# A helical minibinder for the UPF0102 protein GX429_07605

The starting design was an 89-residue minibinder that met its target mainly through two helices. That target was UPF0102 protein GX429_07605 from Bacteroidota, possibly just one domain of it. All structures and outcomes here were computed, and none was measured.

Target sequence: MSAHNDIGNEGEERAQAFLREKGYKIRHTNWRTQKFELDIVAEKDGLLIVVEVKTRSTETFEHPKDAVTPKKIRKIVQATQEYILQNNWQGETRFDIISVIPSGQTFNIEHIEDAFLPPIN

Starting binder: MASFATILFMFRTFLRLLREGRRSKRKDRQAVDYFMRFFKLVRKQPLSKEERQEMLDIFKARRGRKSKSGAYRELYRVVKSRLEDLVDE

A model of the two together, with the target as the first chain:
Amino acid sequence: MSAHNDIGNEGEERAQAFLREKGYKIRHTNWRTQKFELDIVAEKDGLLIVVEVKTRSTETFEHPKDAVTPKKIRKIVQATQEYILQNNWQGETRFDIISVIPSGQTFNIEHIEDAFLPPIN
Amino acid sequence: MASFATILFMFRTFLRLLREGRRSKRKDRQAVDYFMRFFKLVRKQPLSKEERQEMLDIFKARRGRKSKSGAYRELYRVVKSRLEDLVDE
């Protein structure tokens, strides 16, 4: 049996460490069903916080919101509703983005709280 | 048609924005914008009277202890009135 190391998983591990240092309680990582996938599900101050992690190899100056397409947003929101149902979450929810960006001999983490809202169509 | 679970999910998003906007006019505008879109959708849904009452009850249970800005109180009053109208239909 081999350890499963992805480049994406390194960014997710760094994001998890960042969140723990800021007082978030990690509930699940890489939560998957047949239809759905969520990178990090955390809890802080009575909020369920769903975090999409984006690992970048360059210092591109992009707005983190622009890194998540409307189609991806809909998938994340749908997955979150399933998570809420399966885990009996009855509180409020927030959607965040964390970007992990190499910078010289270290990395920068950008944490955008409330990066998007569930669409109303 | 949106399911009631989806409607509640959006409604709780609004409630969070409203709570967080108590100290920021910019956040107040975000909460107002989201509520207006939400309410327009909700009025078109075939919700039962019990479902409408549940939303009103959730909203009313969110009382704060200290007075906040006049803008927040006005928004609270408008939202409450809209939900009461929805229940009384």

On the binder's first helix, Phe9 lay against target Val77, Thr80, Gln81, Ile84, Thr93, Phe95 and Pro118. Binder Arg16 reached across target Leu47, Glu92 and Arg94 and formed a salt bridge with Asp114, while binder Arg19 paired with target Glu92. From the second helix, Tyr34, Arg37 and Leu41 gathered around Ile120 in the target's C-terminal loop.

Each step made two substitutions in the best design so far and was compared with it. Substituted residues always belong to the binder.

## Step 1

The first substitutions were Leu15 to Arg and Leu41 to Glu. Leu15 had grazed target Glu92, and Leu41 had rested on target Ile120.

The variant ranked lower and was dropped. Arg15 gained a salt bridge with Glu92, and Glu41 still touched Ile120. Placing a charge against that nonpolar side chain may have cost more than the new bridge returned.

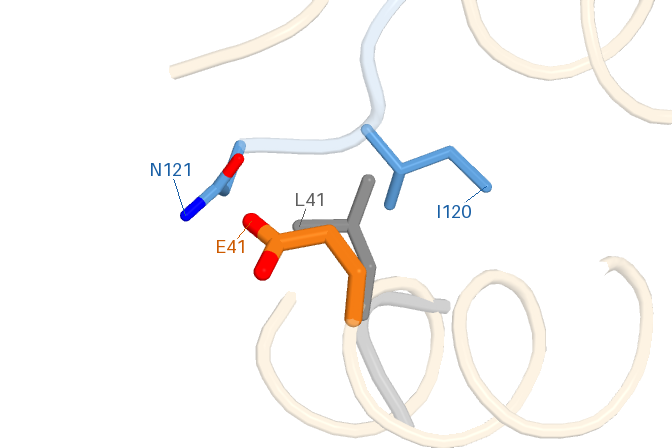
Leu41 to Glu near target Ile120 and Asn121, with the old side chain gray, the new one orange and target residues blue. The close-ups each come from a single predicted structure, whose polar contacts are dashed; a bond that most other predictions lack is treated as absent in the text.

## Step 2

This step changed Arg16 to Leu and Arg62 to Trp. Besides bridging to target Asp114, Arg16 had hydrogen-bonded to the target backbone at Glu92 and Thr93. Arg62, on the third helix, had only brushed Glu92.

The modelled interface deteriorated sharply, leaving no reliable pose. Leucine has neither arginine's charge nor its side-chain hydrogen-bond donors, a likely cause, although Trp62 may have contributed.

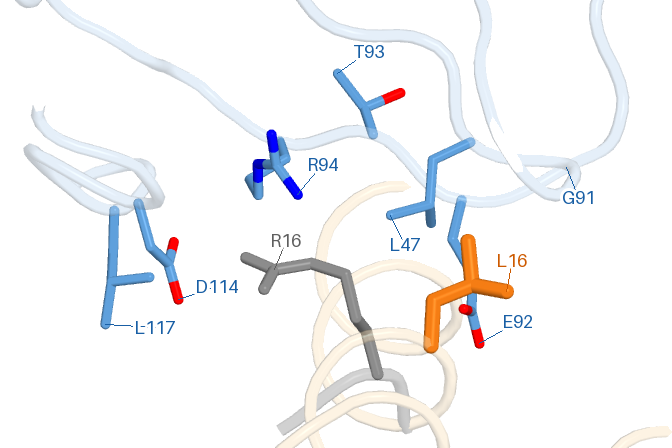
Arg16 to Leu, overlaid on the earlier pose, with target Glu92, Thr93, Arg94 and Asp114.

## Step 3

Next came Met10 to Leu and Arg12 to Lys, both on the first helix. Met10 had touched target Ile120, and Arg12 had skimmed the target loop from Gln90 to Glu92.

This variant was superior by the score, and both substitutions were carried forward. Leu10 kept the Ile120 contact, and Lys12 hydrogen-bonded to the backbone of Gln90. Binder Phe9 lost touch with target Thr80, and binder Arg16 lost its backbone bond to Glu92. Lysine's new bond may explain the gain, but neither substitution was tested alone.

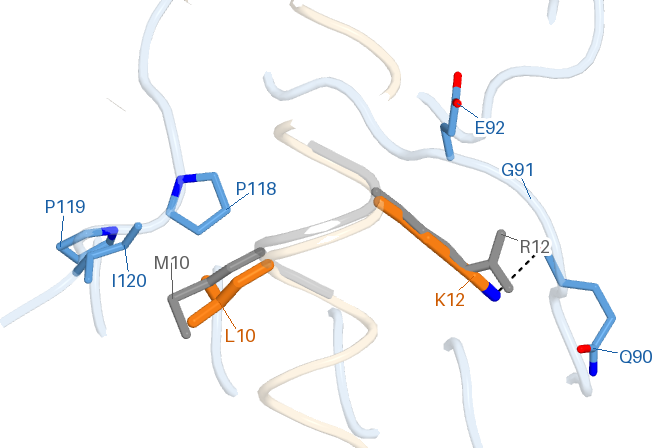
Arg12 to Lys and Met10 to Leu, with target Gln90 to Glu92 and Pro118 to Ile120.

## Step 4

Two residues that leaned on target Ile120 were changed, Leu10 to Phe and Arg37 to Gln.

The ranking was essentially unchanged, so neither was kept. Phe10 spread onto target Pro118 and Pro119 as well as Ile120, and Gln37 preserved its contact. Covering more of this loop brought no evident net benefit.

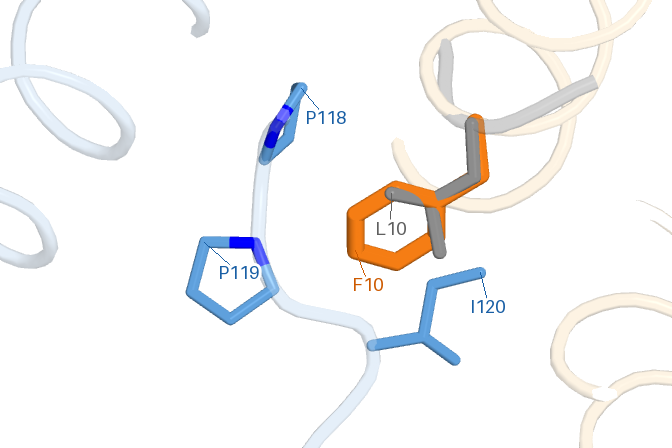
Leu10 to Phe beside target Pro118, Pro119 and Ile120.

## Step 5

Arg16 to Phe was paired with Lys27 to Ile. In the best design so far, both Arg16 and the second helix's Lys27 formed salt bridges with target Asp114.

The result ranked far lower and could not be placed with confidence. Two nonpolar replacements probably left that acidic side chain without a partner.

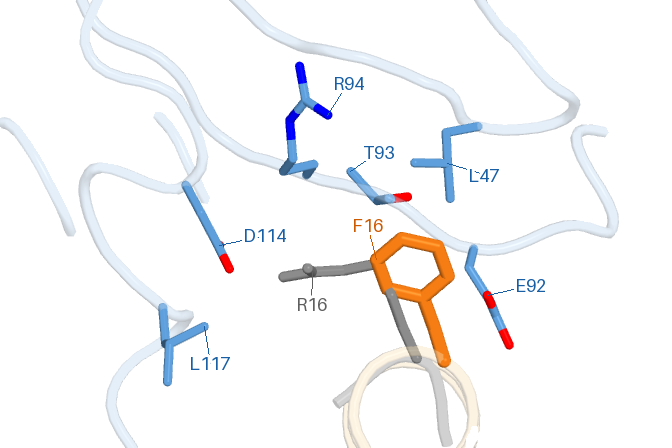
Arg16 to Phe, overlaid on the earlier pose, near target Leu47, Glu92, Arg94 and Asp114.

## Step 6

Here the substitutions were Phe9 to Leu and Leu17 to Tyr. Phe9 had filled a largely hydrophobic patch of the target, and Leu17 had touched target Leu117.

By the score, this design was much inferior. Leu9 reached only target Gln81, while Tyr17 lay against target Asp114 and Leu117. The binder also lost Leu10's contact with Ile120 and Lys27's salt bridge. Leucine was probably too small for the patch, and the bulkier tyrosine may have disturbed its neighbours.

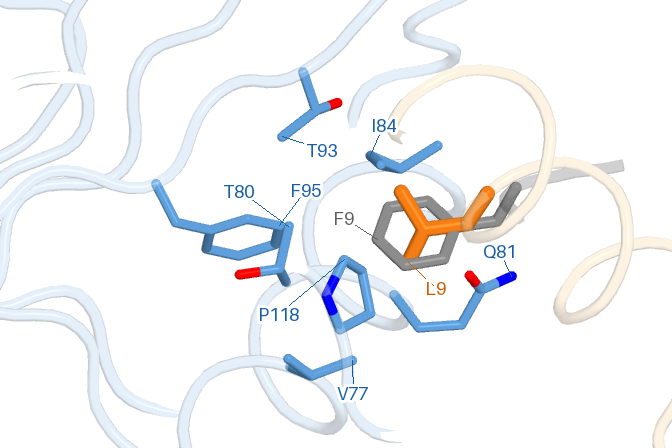
Phe9 to Leu among target Val77, Gln81, Ile84, Phe95 and Pro118.

## Step 7

This variant carried Arg19 to Leu and Tyr34 to Met. Arg19 had paired with target Glu92. Tyr34 had lain on target Leu117 and Ile120 and hydrogen-bonded to the backbone of Pro118.

It ranked much lower. Leu19 made no lasting contact, and Met34 retained only Leu117. Binder Leu10 also left Ile120, and binder Arg16 lost its bond to target Thr93. Removing two polar attachments at once plausibly loosened the whole interface.

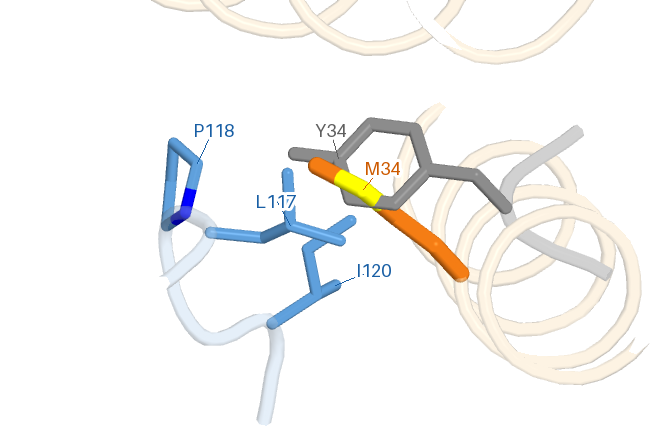
Tyr34 to Met with target Leu117, Pro118 and Ile120.

## Step 8

Ala5 to Ser and Glu50 to Ala altered the first and third helices, where neither original residue consistently touched the target.

The score stayed about level, and the pair was not retained. The replacements also stayed clear of the target, which fits the neutral result.

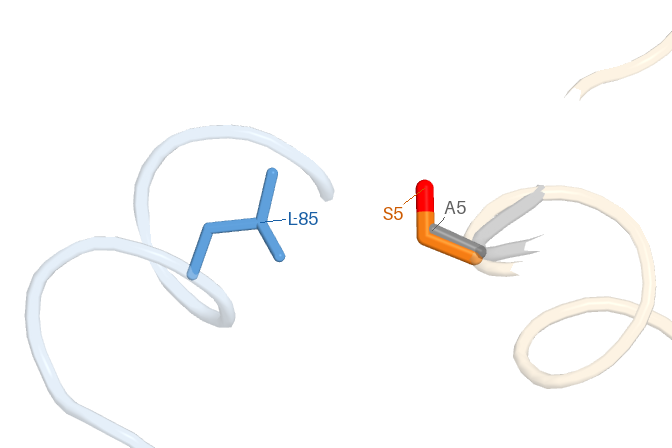
Ala5 to Ser, shown with target Leu85.

## Step 9

Leu41 to Ile came with Arg62 to Glu. Leu41 had sat against target Ile120, whereas Arg62 had no persistent contact in the best design so far.

The modelled interface deteriorated. Ile41 still met Ile120, but Glu62 put a negative charge near target Glu92. Repulsion is a plausible reason, though isoleucine's branching may also have suited the helix less well.

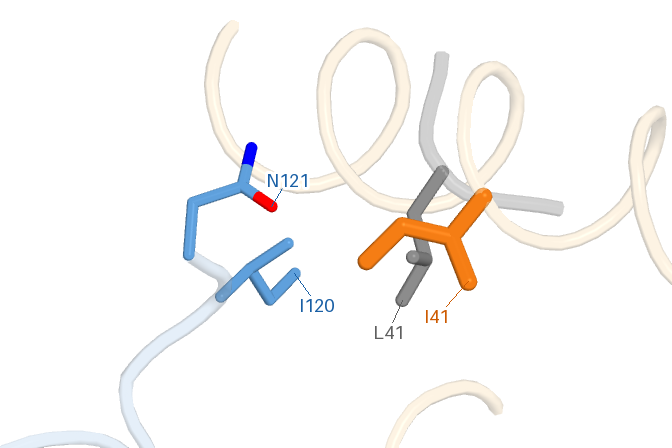
Leu41 to Ile next to target Ile120 and Asn121.

## Step 10

Adjacent residues were changed, Leu15 to His and Arg16 to Gln. Leu15 had lightly touched target Glu92, and Arg16 had linked target Thr93 and Asp114.

The variant was far inferior by the score, with no dependable binding arrangement predicted. Glutamine can donate hydrogen bonds, but it is shorter and uncharged, suggesting that polarity alone could not replace arginine.

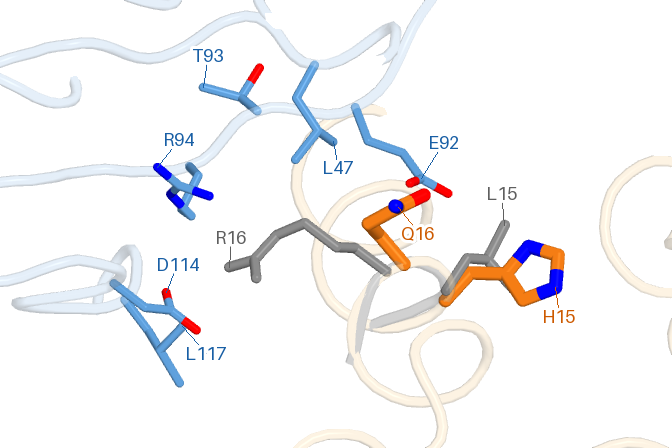
Arg16 to Gln and Leu15 to His, overlaid on the earlier pose, with target Glu92, Thr93 and Asp114.

## Step 11

The substitutions were Lys12 to Ile and Tyr34 to Trp. Both original side chains had hydrogen-bonded to the target backbone, at Gln90 and Pro118 respectively.

The ranking fell steeply, and the binder's position became uncertain. Isoleucine's side chain cannot hydrogen-bond, and tryptophan presents its donor in a different place, so both bonds may have been lost.

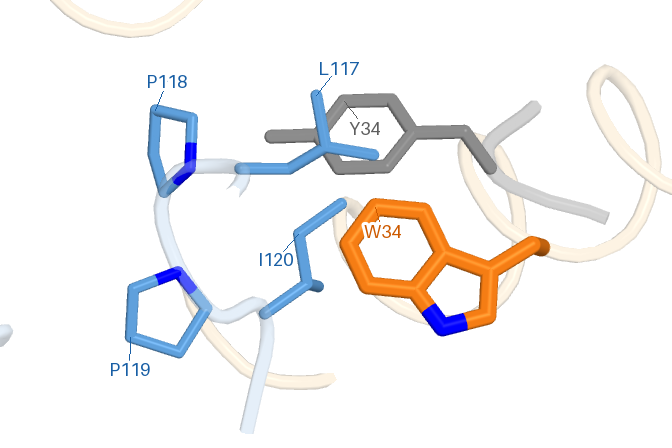
Tyr34 to Trp, overlaid on the earlier pose, beside target Leu117 to Ile120.

## Step 12

Phe9 to Pro was combined with Arg16 to Ile. These residues had occupied the patch around target Ile84 and the strand surface around target Arg94, respectively.

This design ranked far lower. It adopted a different pose, with Pro9 on target Ala67 and Ile16 on target Pro70. Losing both sets of contacts probably displaced it, and proline may also have distorted the helix.

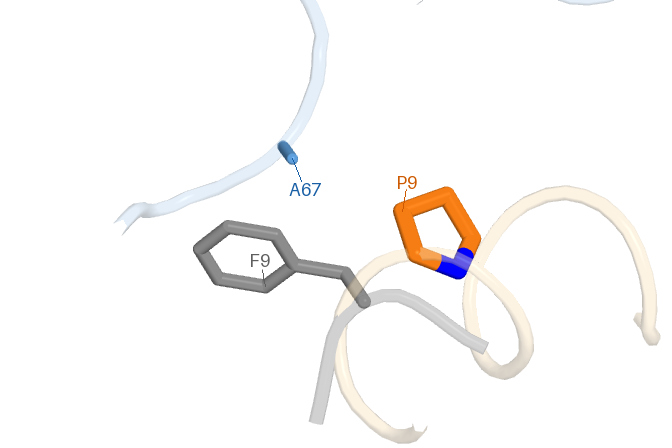
Phe9 to Pro near target Ala67, with the old binder overlaid on the new pose.

## Step 13

Lys12 to Pro and Tyr34 to Arg again replaced the residues bonded to the backbone of target Gln90 and Pro118.

A severe deterioration of the modelled interface followed, and no convincing pose emerged. Proline tends to break helices, and flexible, charged arginine was probably a poor stand-in for a ring lying on target Leu117 and Ile120.

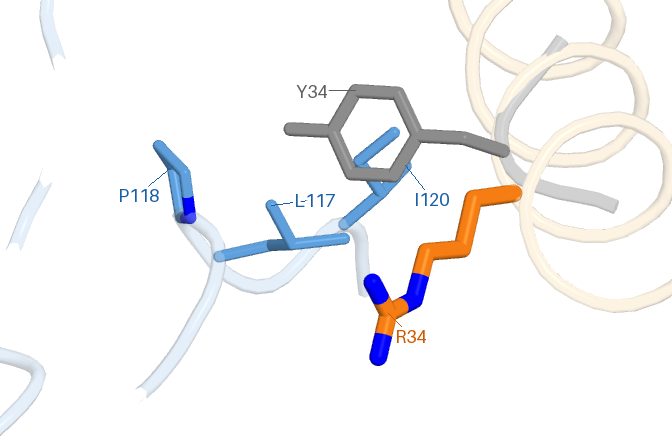
Tyr34 to Arg, overlaid on the earlier pose, with target Leu117, Pro118 and Ile120.

## Step 14

This step made Phe9 to Asn and Lys27 to Met. Phe9 had covered the target's hydrophobic patch, and Lys27 had paired with target Asp114.

The outcome was greatly inferior by the score. Asn9 only grazed target Gln81 and Ile84, Met27 hardly reached Asp114, and binder Thr13 lost contact with target Pro118. An underfilled patch and a missing salt bridge could both have contributed.

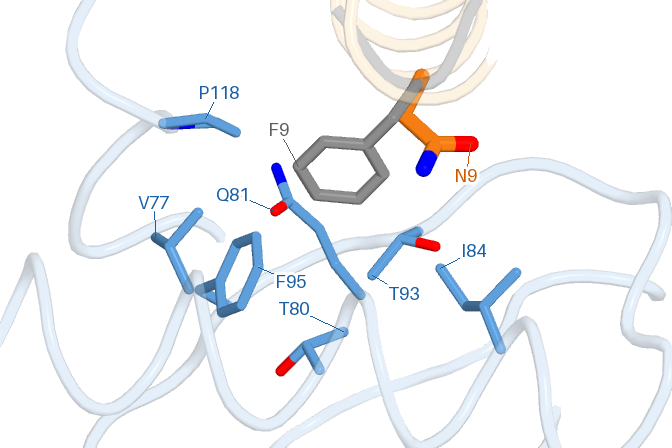
Phe9 to Asn facing target Val77, Gln81, Ile84, Phe95 and Pro118.

## Step 15

Leu18 to Tyr, on the first helix, accompanied Arg52 to Lys, on the third. Neither original residue had regularly contacted the target.

The variant ranked higher and became the best design so far. Neither new residue made a stable target contact, so the contacts did not explain the gain. An effect on the binder's own fold is possible.

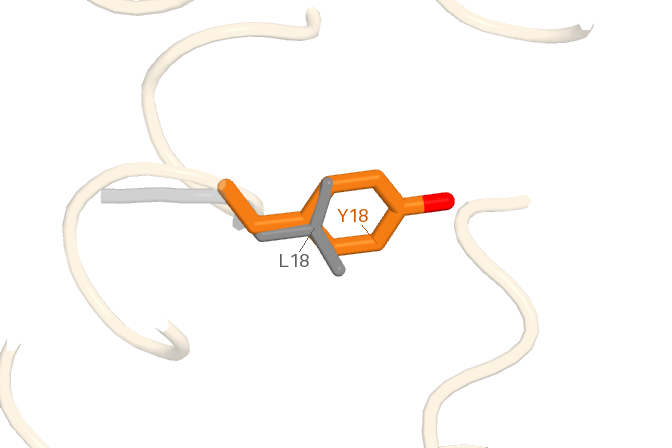
Leu18 to Tyr, with no target residue close enough to be drawn.

## Step 16

Phe9 to Tyr was made together with Arg16 to Asn. Phe9 had touched target Val77, Gln81, Ile84, Phe95 and Pro118, while Arg16 had kept its bonds to target Thr93 and Asp114.

The design ranked much lower and lacked a trustworthy pose. Short, neutral asparagine could not reproduce the salt bridge, and tyrosine's hydroxyl may have fitted the patch poorly.

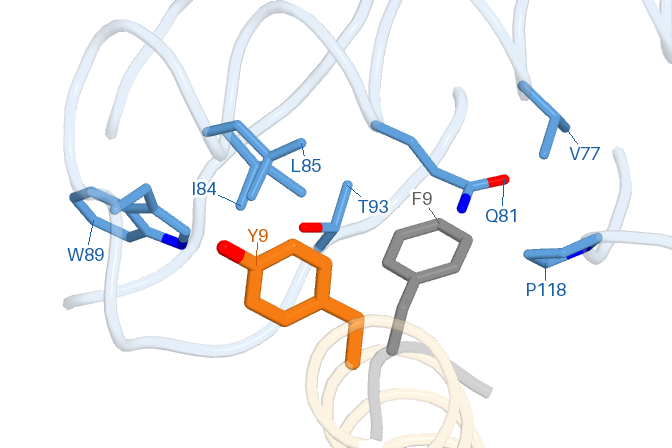
Phe9 to Tyr, overlaid on the earlier pose, near target Val77, Gln81, Ile84 and Pro118.

## The final design

The best design overall came from step 15 and carried Met10 to Leu, Arg12 to Lys, Leu18 to Tyr and Arg52 to Lys. It ranked far higher than the start, and its interface was confidently predicted.

Final binder: MASFATILFLFKTFLRLYREGRRSKRKDRQAVDYFMRFFKLVRKQPLSKEEKQEMLDIFKARRGRKSKSGAYRELYRVVKSRLEDLVDE

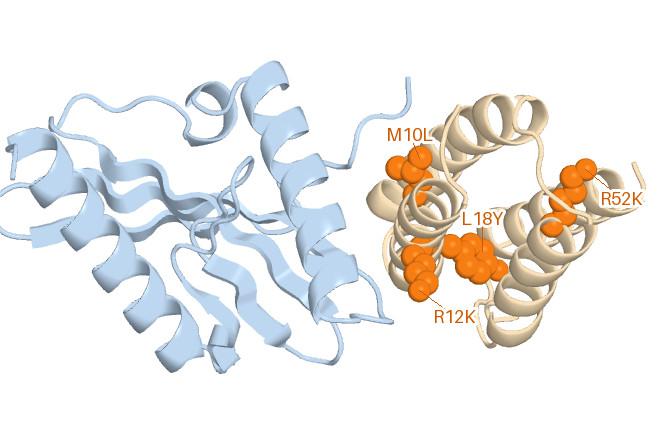
The final complex, with the target pale blue, the binder pale orange and side chains that differ from the start as orange spheres.

## What this target wants

The predictions favored three binder anchors. Position 9 suited phenylalanine, a large nonpolar ring against target Val77, Ile84, Phe95 and Pro118. Position 16 suited arginine, long and positive enough to bond to both the target's Thr93 backbone and Asp114. Position 34 suited tyrosine, which covered target Leu117 and Ile120 while hydrogen-bonding to Pro118. Every variant altering one of these ranked far lower, although each also carried a second substitution.

Around the anchors, the models favored leucines at binder positions 10 and 41 against target Ile120, and Lys12 bonded to the backbone of target Gln90. Positive side chains matched the target's acids, with binder Arg19 and Arg62 pairing with Glu92 in the final model and binder Lys27 with Asp114.

The predictions argued against replacing the anchors, even with similar residues, putting proline in the first helix, or adding negative charge beside target Glu92 or Ile120.